Student: The target is a DeoR family transcriptional regulator from Bacillales: MNELVASIRSEKSPLSGQSHRSSGNFSTEVLPTGTKRLLWEVVGGGVDPYDITFDVKKDVSGGSDPTELSGVISGNTSKVINARSLYIANPSGAQSSFIVNVYVVL

The starting nanobody, numbered sequentially along its chain, is: EVQLVESGGGLVKPGGSLRLSCAASGFTFSLNHMAWFRQAPGKEREFVSAILPLGLTRYARSVKGRFTISRDNAKNSLYLQMNSLRAEDTAVYYCAAVLNPRNVELVSQWEYWGQGTLVTVSS

Modelled complex:
């Protein structure tokens, strides 16, 4: 059974050439024991969710934020990402803000 | 070993209906994107429909409103309900699976394929 563990909002910023904004929390400390994968689902964006691609970055203190996933579409899975905070970067294809729901897979 | 086995094809008159099934084994069905593609004689394999692990669907424009894709994760099975069939729907229909595609409509994105089931729409 898939449990929702995060909702990360992606919004355009009028002040930069790169649009993103994180409005959700992600922490490996709250993941259920035995979690093997994460599943990424797009909601919103004003278009078919399959038409939206995005990257996932780890928000770290100091240095550049690592890109953990690149070119993700709705329904893709990944290994568990060990991070206290993640955000959506480089969204493409969306016509409005969208949410990425993150589910755990045991 | 991954296996995808299609069934349910046959001969049907225009306006009729068929339901295709795909039995899957050898991989974690519930994590995979699943799709139907089709190939008419003398043509390239083309996208018909896809369904994400959580049930979101996409359809080729030529079949939208007439075909319905569904999955049953408990039975490791993919389905295609085809209604209002037309002569141009005549093709071999293929079940496909992949874990993390970048574009579900492209044939090259799909890793596992079945052997196909023939659908013939003819009076």

Tutor: All structures and effects on binding here are computed predictions, not measurements.

Student: What does H33R+N100Q do to the binder?

Tutor: It is predicted to bind more weakly than the start. CDR1 gains a long, positive side chain and a CDR3 amide lengthens, but neither design has a reliable position on the target, so contacts cannot explain the result.

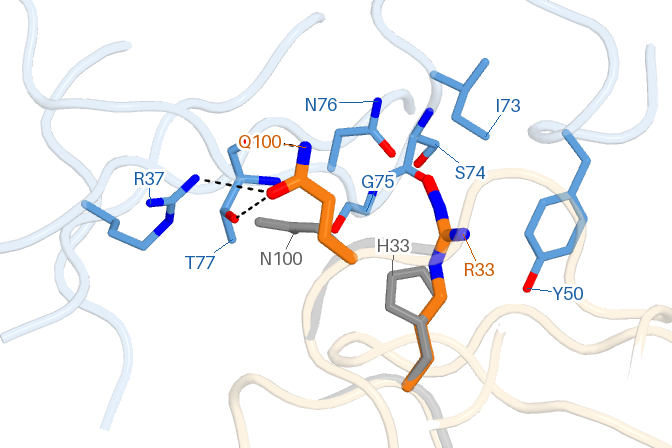
H33R+N100Q near target Y50, N76 and T77, with the old binder laid onto the new pose, old side chains gray, new ones orange and target residues blue. In every panel, a dashed line is a polar contact in that particular model; the text goes by what most predictions agree on, which may be fewer bonds.

Student: What about R58F+N100Q?

Tutor: The predicted effect is negative relative to the start. The same glutamine now accompanies an aromatic ring in place of a CDR2 charge, and the binder's placement stays uncertain.

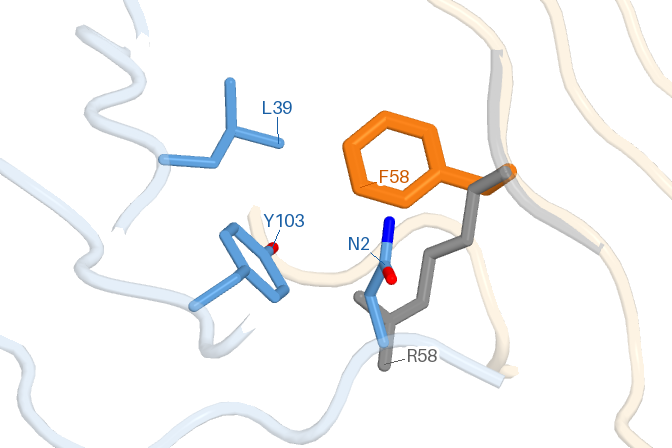
R58F near target N2, L39 and Y103, with the old binder laid onto the new pose.

Student: And H33F+P101V?

Tutor: This is a poorer predicted binder than the start. CDR1 becomes more hydrophobic and CDR3 loses a proline's backbone constraint, without a dependable interface emerging.

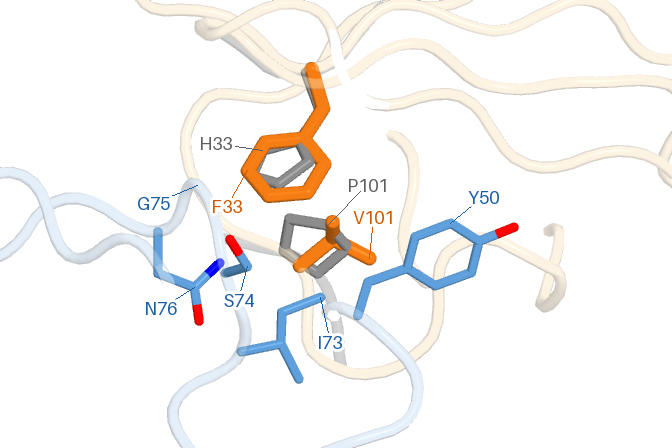
H33F+P101V beside target Y50, I73 and N76.

Student: How does P53E+P101Y fare?

Tutor: It is expected to bind more weakly than the start. Replacing prolines with an acid and an aromatic could loosen CDR2 and CDR3, but the complex is too uncertain to support an explanation.

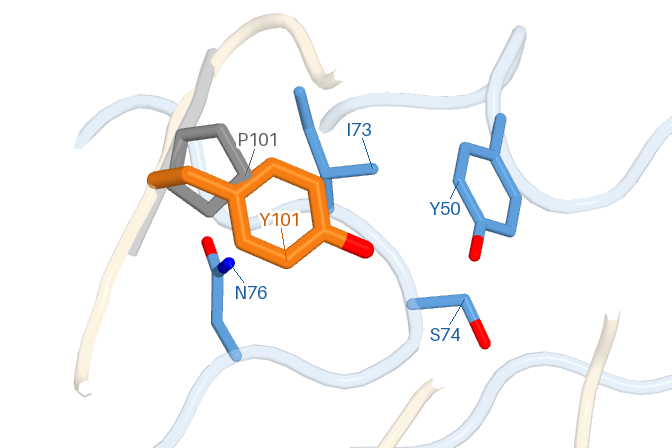
P101Y with target Y50, I73, S74 and N76.

Student: What happens with I51K+P101H?

Tutor: Predicted binding is weaker than the start's. A hydrophobic CDR2 residue becomes charged and the CDR3 proline becomes a polar ring, with no trustworthy contacts to interpret.

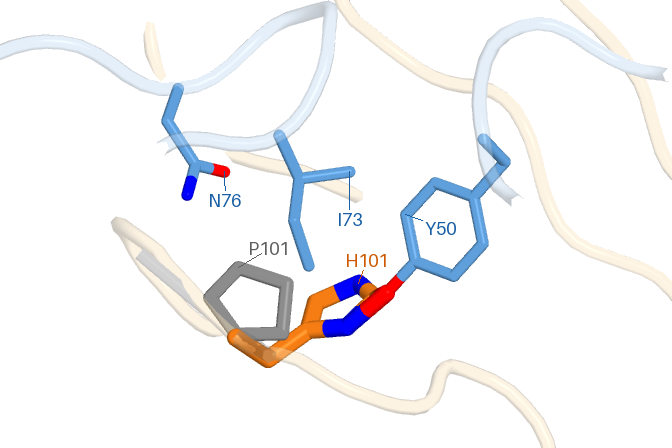
P101H near target Y50, I73 and N76.

Student: And L52V+R102P?

Tutor: Against the start, the predicted effect is negative. Valine shortens a hydrophobic CDR2 side chain, while proline removes a charge and constrains CDR3. Where the binder sits remains unclear.

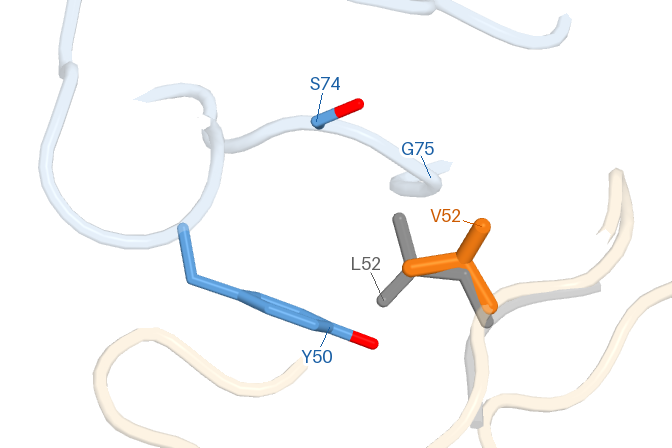
L52V beside target Y50, S74 and G75.

Student: What about P53M+N100Q?

Tutor: It is predicted to bind more weakly than the start, still without a settled placement. Flexible methionine replaces the CDR2 proline. N100Q has had a partner each time, so its own effect is unknown.

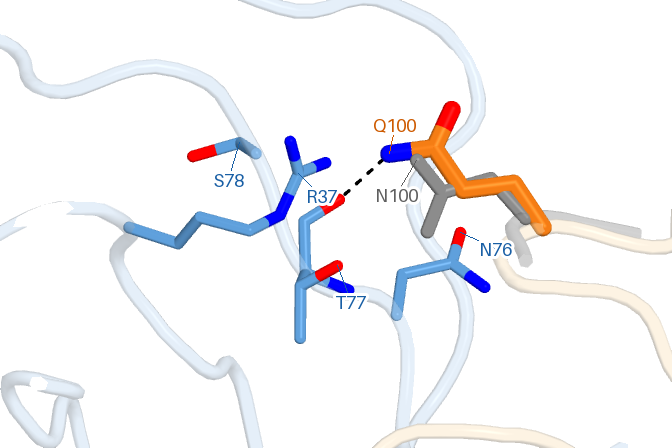
N100Q with target R37, N76, T77 and S78.

Student: How does L31M+L99A compare?

Tutor: It is a poorer predicted binder than the start. A CDR1 leucine becomes unbranched and a CDR3 leucine shrinks to a methyl group, but their contacts cannot be assigned reliably.

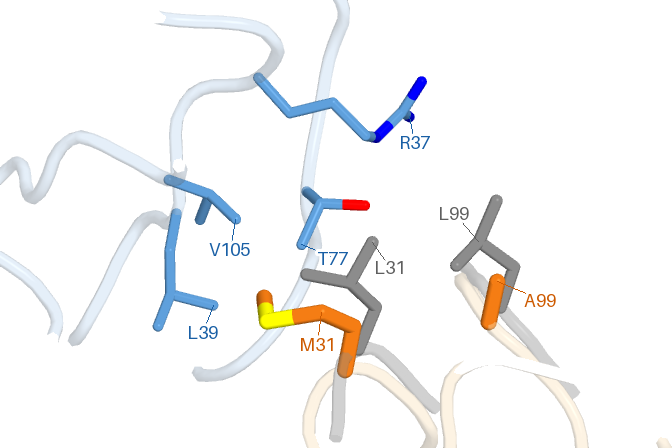
L31M+L99A near target R37, L39, T77 and V105.

Student: What does R58N+R102A do?

Tutor: Its predicted effect is negative compared with the start. Removing positive charges from CDR2 and CDR3 leaves the interface unresolved.

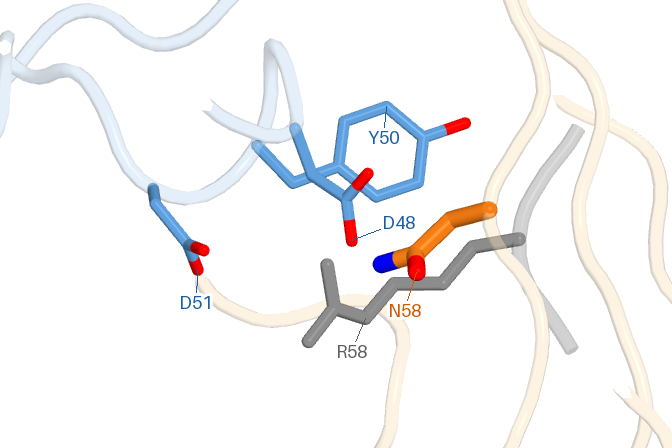
R58N beside target D48, Y50 and D51.

Student: And L31H+N100S?

Tutor: It is expected to bind more weakly, so the start remains the best design so far. A polar ring in CDR1 and a small hydroxyl side chain in CDR3 yield no convincing placement.

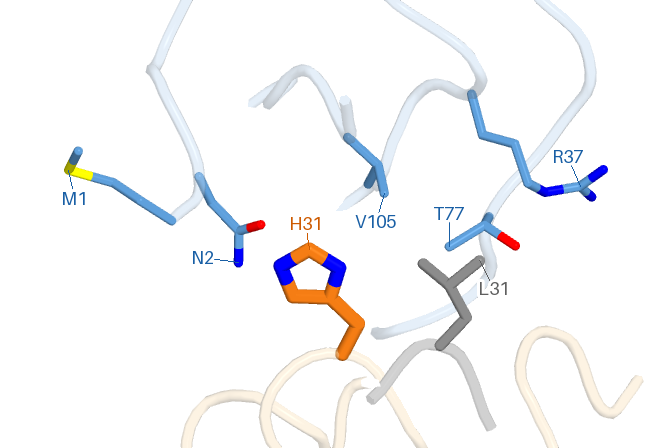
L31H with target R37, T77 and V105.

Student: What about L52T+R58H?

Tutor: It is predicted to bind far more tightly than the start and becomes the best design so far. With these CDR2 edits, the binder takes a well-defined position. Its T52 lies against target Y50 and G75 and makes a backbone hydrogen bond to Y50. Its H58 hydrogen-bonds to target D48 and rests against D48 and Y50.

Threonine is smaller and more polar than leucine, which may suit a spot beside a tyrosine and a glycine's exposed backbone. The edits arrive together, though, so neither gets sole credit.

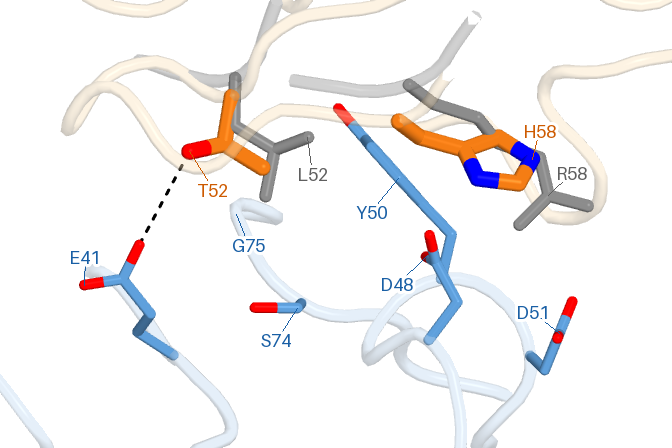
L52T+R58H near target D48, Y50, D51 and G75.

Student: Building on that, what does H58Y+N100Y do?

Tutor: The predicted effect is strongly negative, and neither edit is kept. Beforehand, binder H58 hydrogen-bonds to target D48, while binder N100 touches target N76 and hydrogen-bonds to the backbone of T77. With the tyrosines, the reliable placement disappears. Their bulk may not fit these polar sites, though either could be responsible.

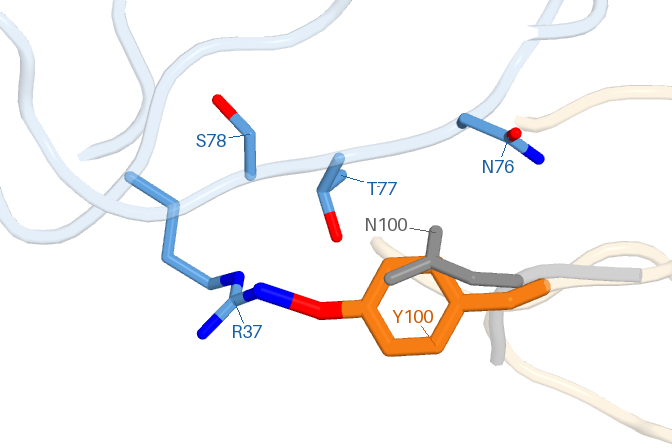
N100Y beside target R37, N76, T77 and S78.

Student: And H33F+H58R?

Tutor: This is a better predicted binder, and both edits carry forward alongside T52. Binder H33 hydrogen-bonds to target Y50, N76 and the backbone of G75; F33 gives up those bonds and lies against I73 and G75. The restored binder R58 still touches target Y50, but replaces histidine's hydrogen bond with salt bridges to D48 and D51.

Nearby, binder L56 gains packing and a backbone hydrogen bond with target Y50, as binder A50 and I51 lose their contacts with it and binder T52 leaves target G75. Arginine plausibly suits the acidic patch and phenylalanine the nonpolar surface, but their contributions are not separated. H33F also appears in an earlier, poorer design, so its context may matter.

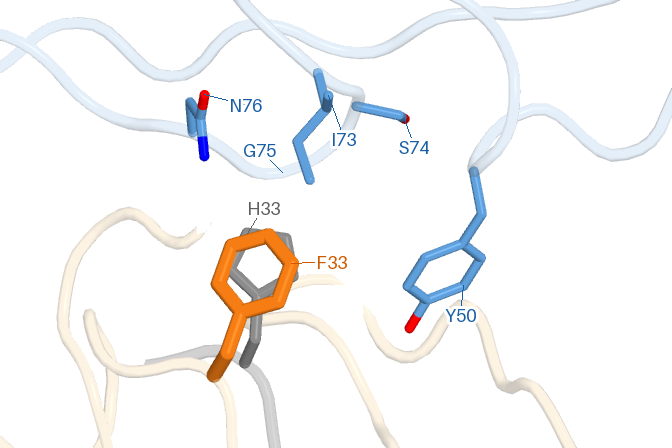
H33F with target Y50, I73, G75 and N76.

Student: How does T52N+P101T fare?

Tutor: It is predicted to bind more tightly and is now the best design so far. Binder N52 stays against target Y50, exchanges threonine's backbone hydrogen bond for a side-chain one, and also bonds to the backbone of target S74. In CDR3, P101 only grazes target I73 and N76, whereas T101 makes a backbone hydrogen bond to N76.

Binder F33 gains contact with target Y50 and N76. Binder L54 takes over from P53 against target G75 and leaves target Y103. Asparagine's amide may reach partners that threonine cannot, and replacing proline frees a backbone NH for bonding. Either change could explain the gain.

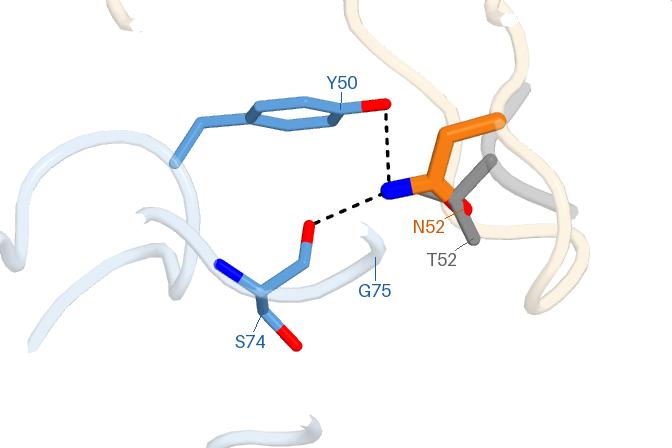
T52N near target Y50, S74 and G75.

Student: What about L56R+L99Y?

Tutor: The predicted effect is negative against the best design so far. Like leucine, binder R56 touches target P49 and Y50 and keeps the backbone hydrogen bond to Y50. Binder position 99 stays peripheral, brushing target N76 and T77 instead of R37 and T77.

Binder N52 trades its side-chain bond to target Y50 for a backbone one, while it and P53 gain contact with target G75. That trade may be costly, but the contacts give no clear explanation.

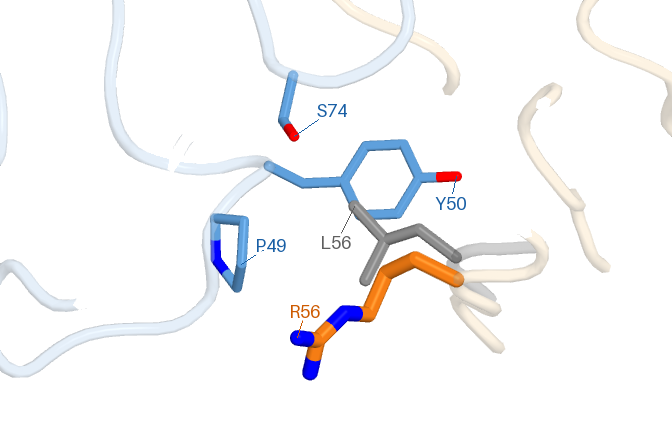
L56R beside target P49, Y50 and S74.

Student: And L56I+N100D?

Tutor: It is predicted to bind far more weakly than the best design so far. Binder I56 preserves leucine's contacts. Binder D100 stays against target N76 and hydrogen-bonds to it, but loses asparagine's bond to the T77 backbone. Binder R58 also loses its salt bridge to target D48, although binder R102 gains hydrogen bonds to target N76 and the backbones of S70 and G71.

Aspartate adds a negative charge and lacks asparagine's side-chain hydrogen-bond donor, which could matter here. Isoleucine's different branching might also shift CDR2.

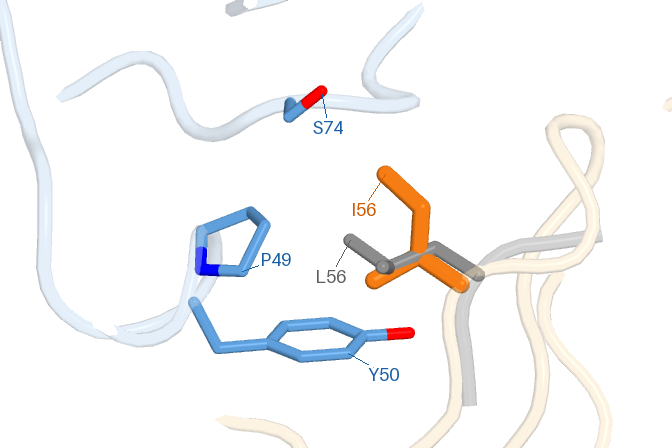
L56I with target P49, Y50 and S74.

Student: What does L56V+R102N do?

Tutor: It gives a poorer predicted binder than the best design so far. Binder V56 retains the contacts with target P49 and Y50. Where binder R102 rests against target G71, N102 bonds to that residue's backbone and touches I73. Binder P53 gains contact with target G75, and binder N100 a hydrogen bond to target N76.

However, binder N52 again swaps its side-chain bond to target Y50 for a backbone one, and binder R58 loses its salt bridge to target D48. Those losses may outweigh the additions.

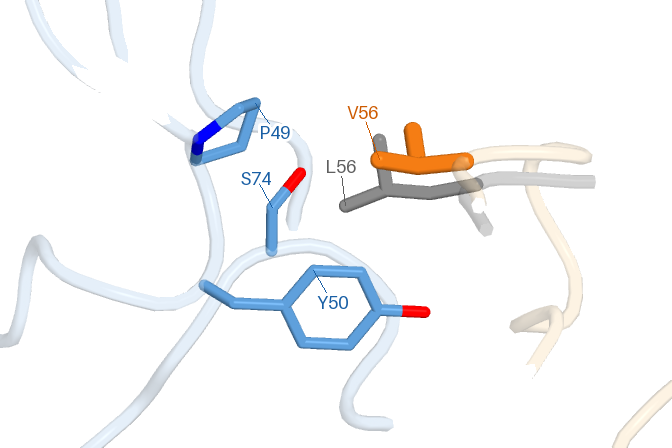
L56V near target P49, Y50 and S74.

Student: Which design is best overall?

Tutor: The one produced by T52N+P101T. Relative to the start it carries H33F+L52N+P101T, with R58 restored. It is predicted to bind far more tightly than the start, through a confidently modelled interface.

Its sequence is: EVQLVESGGGLVKPGGSLRLSCAASGFTFSLNFMAWFRQAPGKEREFVSAINPLGLTRYARSVKGRFTISRDNAKNSLYLQMNSLRAEDTAVYYCAAVLNTRNVELVSQWEYWGQGTLVTVSS

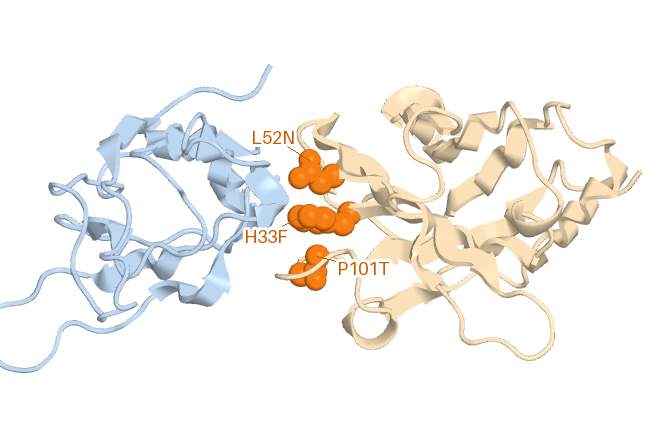
The whole final complex, with the target pale blue, the binder pale orange and the side chains of H33F+L52N+P101T as orange spheres.

Student: What does this target want from a binder?

Tutor: The predictions favor surrounding target Y50, here with binder F33, N52, L56, R58 and V104. On the binder, they favor an aromatic ring at 33, a compact polar side chain at 52, and arginine at 58 facing target D48 and D51. In CDR3, they favor a small neutral amide at 100 bonding to the backbone of target T77, and threonine at 101, whose backbone bonds to target N76. Around these, binder L31 meets target V105, binder L54 meets target L39, E41 and G75, and binder R102 meets target G71.

The predictions argue for keeping binder L56 and N100, and against tyrosines at 58 and 100 together or changes that cost the salt bridge to target D48, even when hydrogen bonds appear elsewhere. Because the edits come in pairs, each preference at a single position remains an inference.